# Changes to a nanobody against a heme-binding protein

The target was the heme-binding protein of *Paenibacillus montanisoli*: MSLTLAKHLLAASVHKAVLMGLRCDIAIADEGGNMVAFYRMDQARAGDIEVSQNKAWSSVALKMPTSVIAQMAQPGGDAYGINTTNNGRVVILGGGIPLRSRNKVIGGVGVSGGTSAQDAEVADAAVQAFHYLASHAT

The starting nanobody, numbered sequentially rather than by an antibody scheme, was: EVQLVESGGGVVQPGGSLRLSCVASRIDISLRYMAWYRQTPGNQRDWLATISDDGSTSYADSVKGRFTVSRDNAKNTVYLQMNSLRPEDTALYYCRDLTGGYWGQGTLVTVSS

Structure prediction before any mutation:
Amino acid sequence: MSLTLAKHLLAASVHKAVLMGLRCDIAIADEGGNMVAFYRMDQARAGDIEVSQNKAWSSVALKMPTSVIAQMAQPGGDAYGINTTNNGRVVILGGGIPLRSRNKVIGGVGVSGGTSAQDAEVADAAVQAFHYLASHAT
Amino acid sequence: EVQLVESGGGVVQPGGSLRLSCVASRIDISLRYMAWYRQTPGNQRDWLATISDDGSTSYADSVKGRFTVSRDNAKNTVYLQMNSLRPEDTALYYCRDLTGGYWGQGTLVTVSS
């Protein structure tokens, strides 16, 4: 995950959020779950800053979308209580998506500012931009 | 826009079978976690089954052994094979892209005694 790539992904998510009428916090993490870049849209809530960063981290650390983690974390599910692990850092809300290249997680995107479904849509715009750029890089 | 369009719902007798289809447009399902849910009036949508991007599946206890989720990436389509249907399986059935957060509009399944 380079800064140049992260900026392209952030721009795609910001564009999607604007089209949806949303004010989002958007985070890009590397393969270790470390923050590479972060955008806070004007008037995006401060409470969504850390949530968006933790969504990016969670998707990398668990190698799956945070919406999948959320489904598994429902009462009676195999991952019930996972949000209490890692000092509460695991987010069980949609909007975190891992970025894969050649079957490896190389980073993640995290978005917070709308509903969990809206956050996932905004994050998915970055994922689609990532795959577009990867398919045209060579 | 991204669309998920379910089909294959209908009226069946108890013990019967149905196969539901979900055709996706403007997303590539091969890279996604896809799921089926159902909803009865006045209740929340219940999760039924998930199929991961690598083909691994998981099921709710209520449908395990009776329902099978599958995918055909070439047709950008997810399926739900429903066997040994019961009156309590009567619901509106939804396809969902868990990765991108998108929902279909649903297809109605009625199991009449």

All structures and binding outcomes were predicted, and none was checked by experiment.

## Y33→N, L98→K and G101→L

The starting design served as the first baseline. Its Y33, in CDR1, rested against target P65 and V68. In CDR3, L98 touched target V68 and hydrogen-bonded to S67 through its backbone, while G101 grazed target A117 and A120.

Together, the changes pushed predicted binding sharply downward. No reliable pose emerged. Putting polar asparagine and charged lysine beside the nonpolar V68 may have cost hydrophobic packing. The baseline stood.

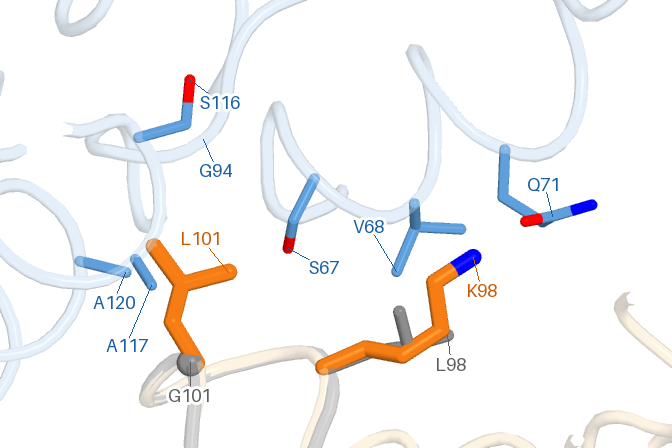
G101→L and L98→K, overlaid on the baseline pose near target S67, V68 and A117, with old side chains gray, new ones orange and target residues blue. In every panel, a dashed line is a polar contact in that particular model; only those that persist from model to model count as bonds in the text.

## L31→P, Y33→F and L98→V

Binder L31 lay against target H131, while Y33 and L98 both met target V68.

This variant was predicted to bind much worse, could not be placed with confidence, and was dropped. Proline may have distorted CDR1, or the shorter valine may have weakened packing, but neither effect could be separated from removing the Y33 hydroxyl.

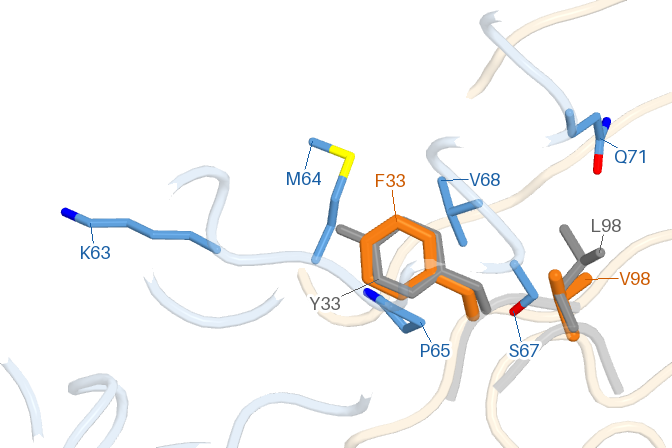
Y33→F and L98→V beside target P65, S67 and V68.

## R32→S, D53→E, G100→Y and G101→D

Binder R32 and D53 formed salt bridges with target D124 and R100, respectively. Binder G100 shared a backbone-to-backbone hydrogen bond with target E121, and G101 sat near target A117.

After these changes, the modelled binder held on far more loosely than the baseline, which was retained. E53 kept its salt bridge, Y100 packed against target I97, A120 and D124 and hydrogen-bonded to the last, and D101 met target A117. However, S32 had no stable partner, and the E121 contacts disappeared. The additions apparently could not offset the losses, including the charge pair with D124.

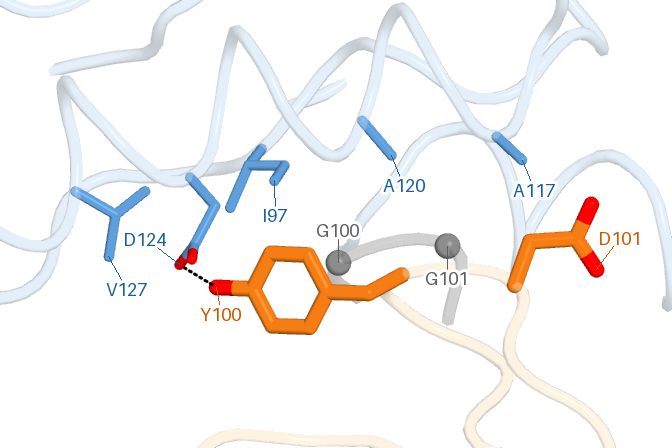
G100→Y and G101→D near target I97, A117 and D124.

## L31→K, L98→F, G100→L and G101→Y

Binder L31 touched target H131, L98 met target S67 and V68, and the two glycines lay along the target helix bearing A117, A120 and E121.

The variant's predicted grip was far looser than before, and it was set aside. No dependable pose was found. Replacing both glycines with bulky residues plausibly crowded the helix or restricted the shape of CDR3.

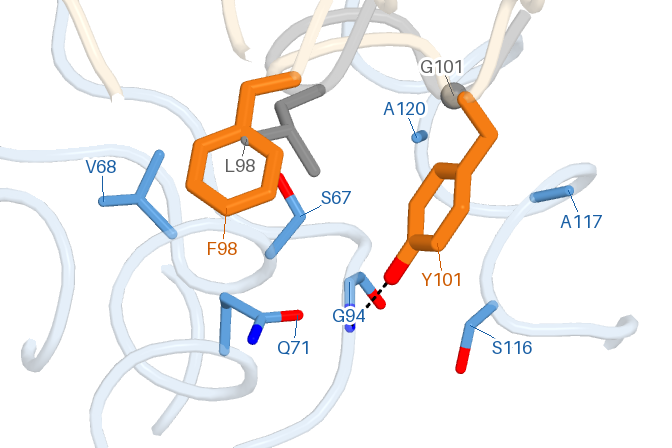
G101→Y and L98→F with target V68, Q71, A117 and A120.

## R32→K, Y33→F, T99→S and G100→D

Binder R32 paired with target D124, Y33 covered target P65 and V68, T99 touched target P65 and I97, and G100 bonded to the backbone of target E121.

The predicted call was greatly reduced binding, so the baseline remained. Without a trustworthy pose, the cause was uncertain. Serine lacked threonine's methyl group for packing, and the new aspartate may have been repelled by the acidic E121 and D124.

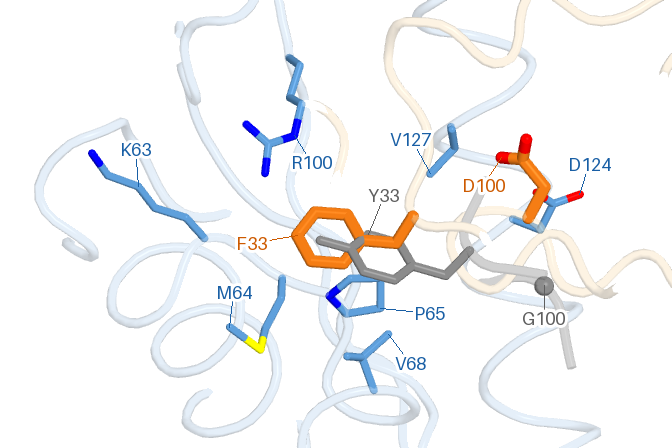
Y33→F and G100→D near target P65, V68 and D124.

## L31→H, L98→F and G101→I

Binder L31 contacted target H131, L98 engaged target S67 and V68, and G101 scarcely reached target A117 and A120.

This combination drove computed binding steeply down and was discarded. H31 kept H131, F98 added target Q71, and I101 packed against both alanines. Packing on target M64 and R100 also appeared, although the backbone bond to target E121 was lost. These contacts, mostly gains, did not explain so large a decline.

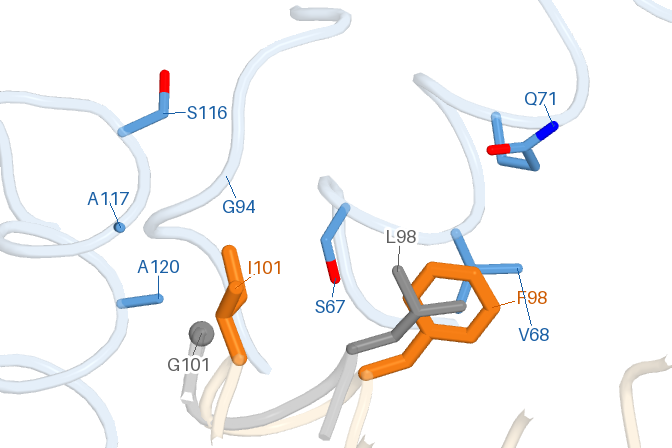
L98→F and G101→I against target V68, Q71, A117 and A120.

## R32→E, D53→E, T99→V and G100→F

Binder R32 and D53 supplied the salt bridges to target D124 and R100. Binder T99 leaned on target P65 and I97, and G100 bonded to target E121.

The variant was expected to bind far worse, and no convincing complex formed in the model. Reversing the charge at binder position 32 probably turned attraction to D124 into repulsion, though the other changes may have contributed. None was kept.

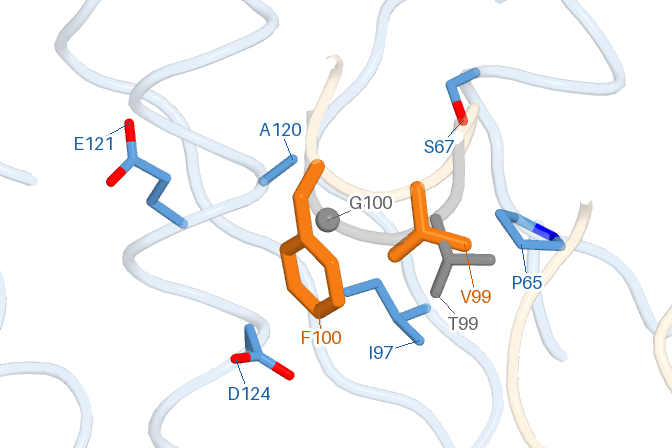
T99→V and G100→F near target P65, I97 and E121.

## L31→F, Y33→W, D53→Q and G101→V

Binder L31 rested on target H131, and Y33 on target P65 and V68. D53 paired with target R100, while G101 only brushed target A117 and A120.

After these changes, the binder was predicted to hold on more tightly, and this variant became the baseline. F31 kept H131, W33 extended to target M64, and V101 packed against both alanines. Q53 touched target R100 without a salt bridge, and the backbone bond to target E121 disappeared. Broader nonpolar contact, such as tryptophan's large ring against methionine, may have outweighed those polar losses, but no single change could take the credit.

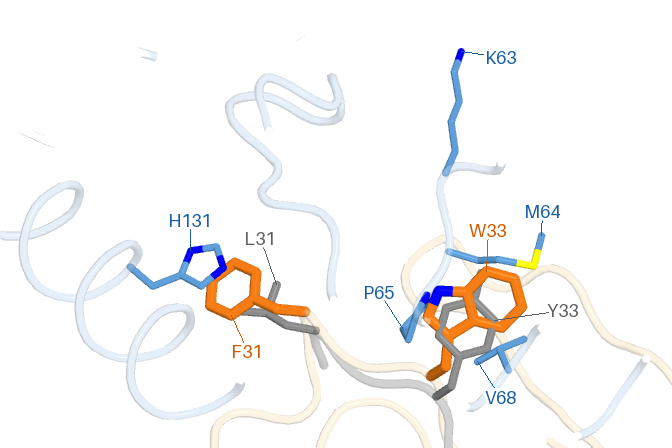
Y33→W and L31→F beside target M64, P65, V68 and H131.

## T50→N, L98→Y and V101→A

In the new baseline, T50 in CDR2 had no consistent partner. L98 engaged target S67 and V68, and V101 touched target A117 and A120.

The variant's modelled grip was tighter than before, and all three changes were carried into the baseline. N50 hydrogen-bonded to target Q71. Y98 kept the backbone bond to S67 and packed against S67, V68 and Q71, while A101 retained only A117. Elsewhere, W33 gained target M72, T99 traded target P65 for V127, and Y102 left target E121. The asparagine amide and tyrosine ring plausibly complemented the partly polar, partly nonpolar helix around Q71.

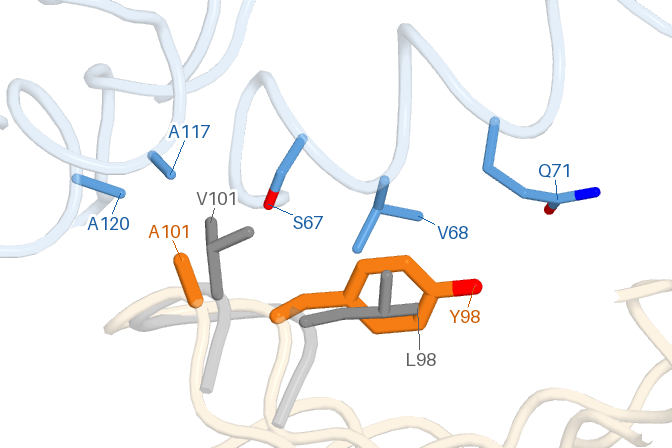
L98→Y and V101→A with target S67, V68, Q71 and A117.

## Y98→T, T99→V and Y102→S

Binder Y98 spanned target S67, V68 and Q71, T99 touched target I97 and V127, and Y102 packed against and hydrogen-bonded to target D124.

The prediction was a large loss of binding, leaving the baseline in place. T98 kept the backbone bond but packed only against V68, V99 exchanged V127 for target P65, and S102 made no lasting contact. W33 also lost target M72. Shrinking both tyrosines probably removed useful contact surface.

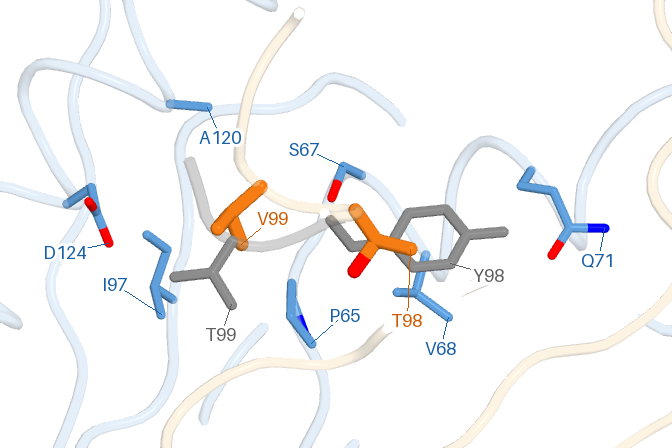
T99→V and Y98→T near target P65, V68 and I97.

## F31→Q, Y98→F and T99→V

Binder F31 met target H131, Y98 lay along target S67, V68 and Q71, and T99 contacted target I97 and V127.

These changes moved predicted binding downward and were not adopted. Q31 and F98 kept their predecessors' partners, while V99 held I97 but swapped V127 for target D124. Losing the hydroxyls at 98 and 99, or the ring at 31, may have mattered, but such similar contacts left the cause unclear.

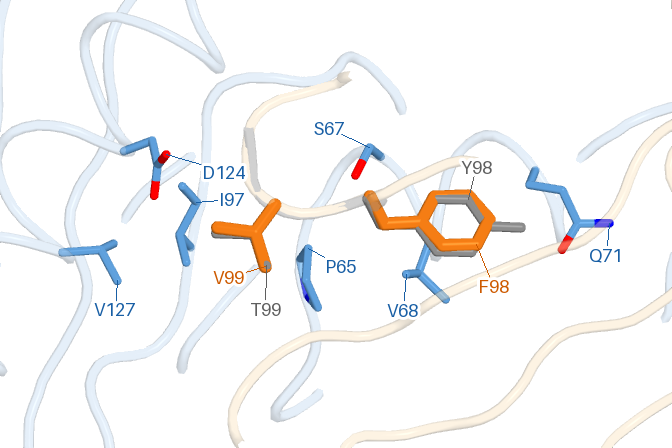
Y98→F and T99→V beside target V68, Q71, I97 and D124.

## F31→V, T99→D and Y102→D

Binder F31 touched target H131, T99 sat against the target's nonpolar I97 and V127, and Y102 hydrogen-bonded to target D124.

The variant was computed to bind much worse and was rejected. No reliable pose was available. An aspartate at 99 would likely have been costly to bury, and one at 102 may have repelled D124.

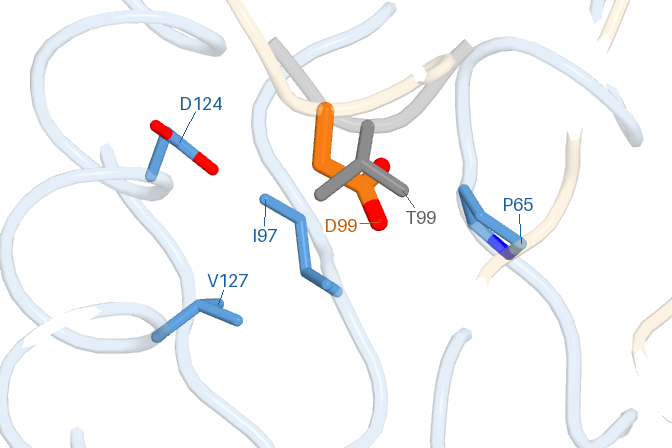
T99→D among target P65, I97, D124 and V127.

## Y98→W, A101→L and Y102→W

Binder Y98 covered target S67, V68 and Q71, A101 touched target A117, and Y102 engaged target D124.

With these larger side chains, the binder was expected to hold on far more loosely than the baseline, which stayed. L101 added target S67 and A120, but W98 stopped packing against S67, and W102 shifted from D124 to target E121. Binder W47 and N50 both lost Q71. The extra bulk may have displaced the binder enough to break neighbouring contacts.

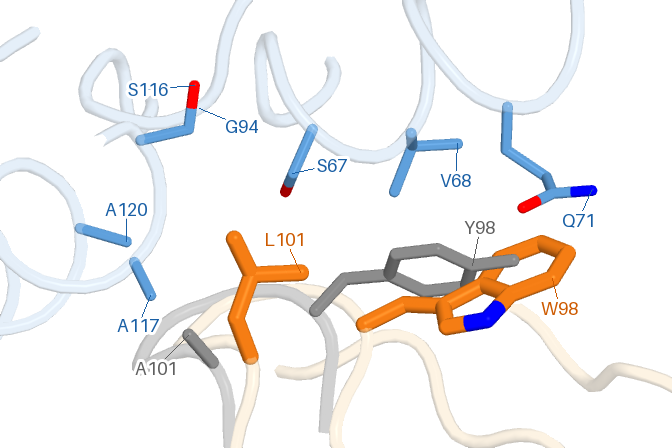
Y98→W and A101→L near target S67, Q71, A117 and A120.

## R26→S, F31→H, W33→L and Q53→W

Binder R26 skimmed target Q128, F31 met target H131, W33 covered target M64, P65, V68 and M72, and Q53 lay against target R100.

The predicted grip was much looser than before, so the baseline was kept. The variant had no well-defined placement. Leucine probably could not cover tryptophan's broad patch, although that change was not tested alone.

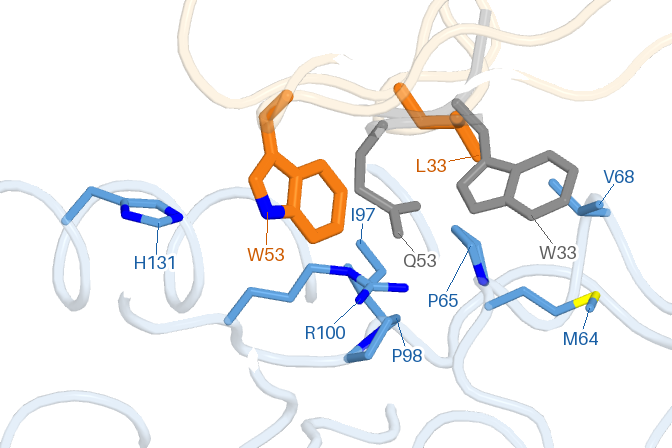
W33→L and Q53→W with target M64, P65, V68 and R100.

## R32→L, N50→S and Y98→N

Binder R32 formed the salt bridge to target D124, N50 hydrogen-bonded to target Q71, and Y98 packed along the same helix as Q71.

The computed verdict was far weaker binding, and the variant was abandoned. With no credible pose, the reason remained an inference: the changes removed a positive charge, shortened a hydrogen-bonding side chain and eliminated an aromatic surface, any of which could have hurt.

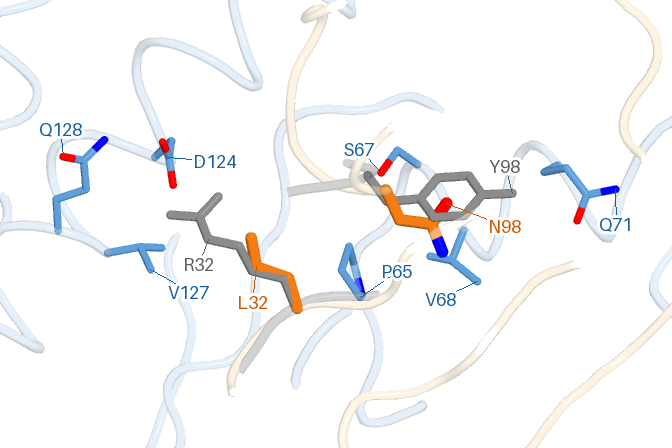
Y98→N and R32→L, overlaid on the baseline pose near target V68, Q71 and D124.

## N50→F, Y98→I and G100→I

Binder N50 and Y98 both engaged target Q71, while G100 lightly touched target A120, E121 and D124.

Overall, the changes sent predicted binding far lower, and the baseline held. F50 packed against target V68, Q71 and M72 but offered no hydrogen bond. I98 lost Q71, and I100 pressed against D124. F31 gained target V127, but W33, T99 and A101 lost target M72, V127 and A117, respectively. Nonpolar bulk seemingly suited the polar Q71 and D124 poorly and disturbed the surrounding fit.

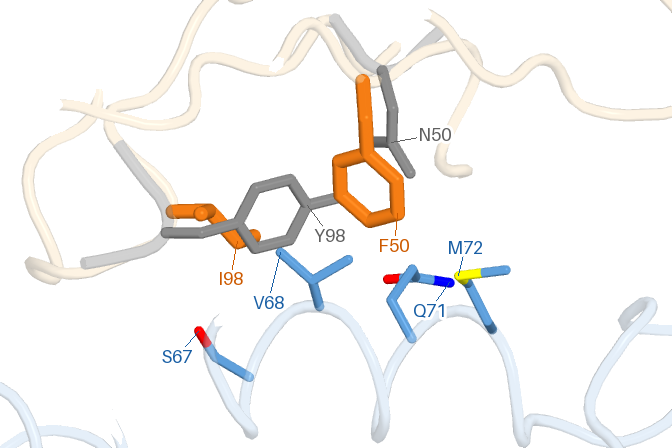
Y98→I and N50→F against target S67, V68, Q71 and M72.

## R96→N, Y98→E and G100→S

Binder R96 just reached target S67, Y98 packed against target S67, V68 and Q71, and G100 grazed the helix around target E121.

This variant was predicted to bind worse and was not retained. N96 had no steady partner, E98 kept the backbone bond but packed only against V68, and S100 met target D124. The N50 bond to Q71 vanished, as did contacts with target M72 and V127. Removing the tyrosine ring may have left nearby contacts less well supported.

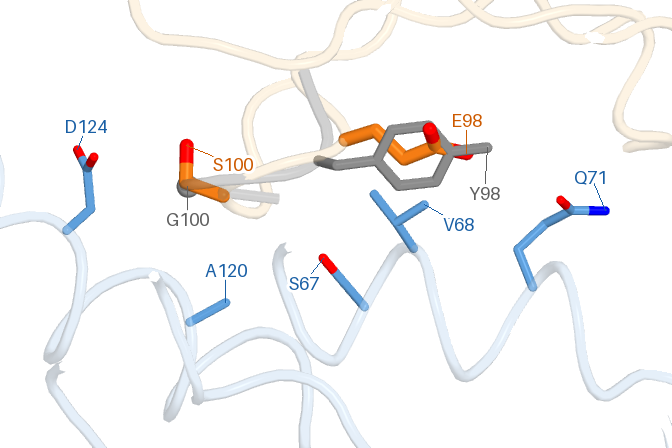
Y98→E and G100→S near target V68, Q71 and D124.

## The resulting design and the target's preferences

The best design carried L31→F, Y33→W, T50→N, D53→Q, L98→Y and G101→A. It had a confidently modelled interface and was predicted to bind far better than the start.

Its sequence was: EVQLVESGGGVVQPGGSLRLSCVASRIDISFRWMAWYRQTPGNQRDWLANISQDGSTSYADSVKGRFTVSRDNAKNTVYLQMNSLRPEDTALYYCRDYTGAYWGQGTLVTVSS

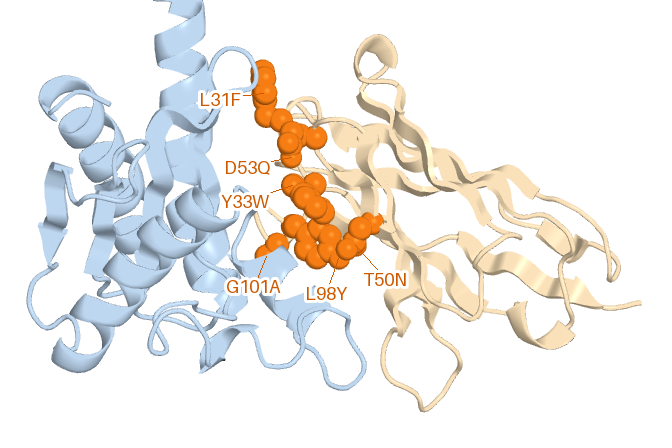
The whole final complex, with the target pale blue, the binder pale orange and side chains differing from the start as orange spheres.

Because changes always came in groups, the preferences at individual positions remained inferences. The predictions favored broad aromatic coverage of the target from M64 to M72, supplied by binder W33 and Y98, with the latter's backbone bonded to target S67. Target Q71 was best served by an amide at binder position 50, alongside framework W47.

Elsewhere, they favored a positive R32 and a hydrogen-bonding Y102 facing target D124, an aromatic F31 against target H131, and a compact, uncharged T99 against target I97 and V127. Neutral Q53 sufficed beside target R100, so that salt bridge appeared dispensable. Glycine at binder position 100 and alanine or valine at 101 suited the close approach to the helix bearing target A117.

The predictions disfavored combinations that removed R32, put acidic residues in CDR3, shrank the aromatics at 33, 98 or 102, or added large side chains at 100 and 101. Extra contacts alone did not ensure better predicted binding.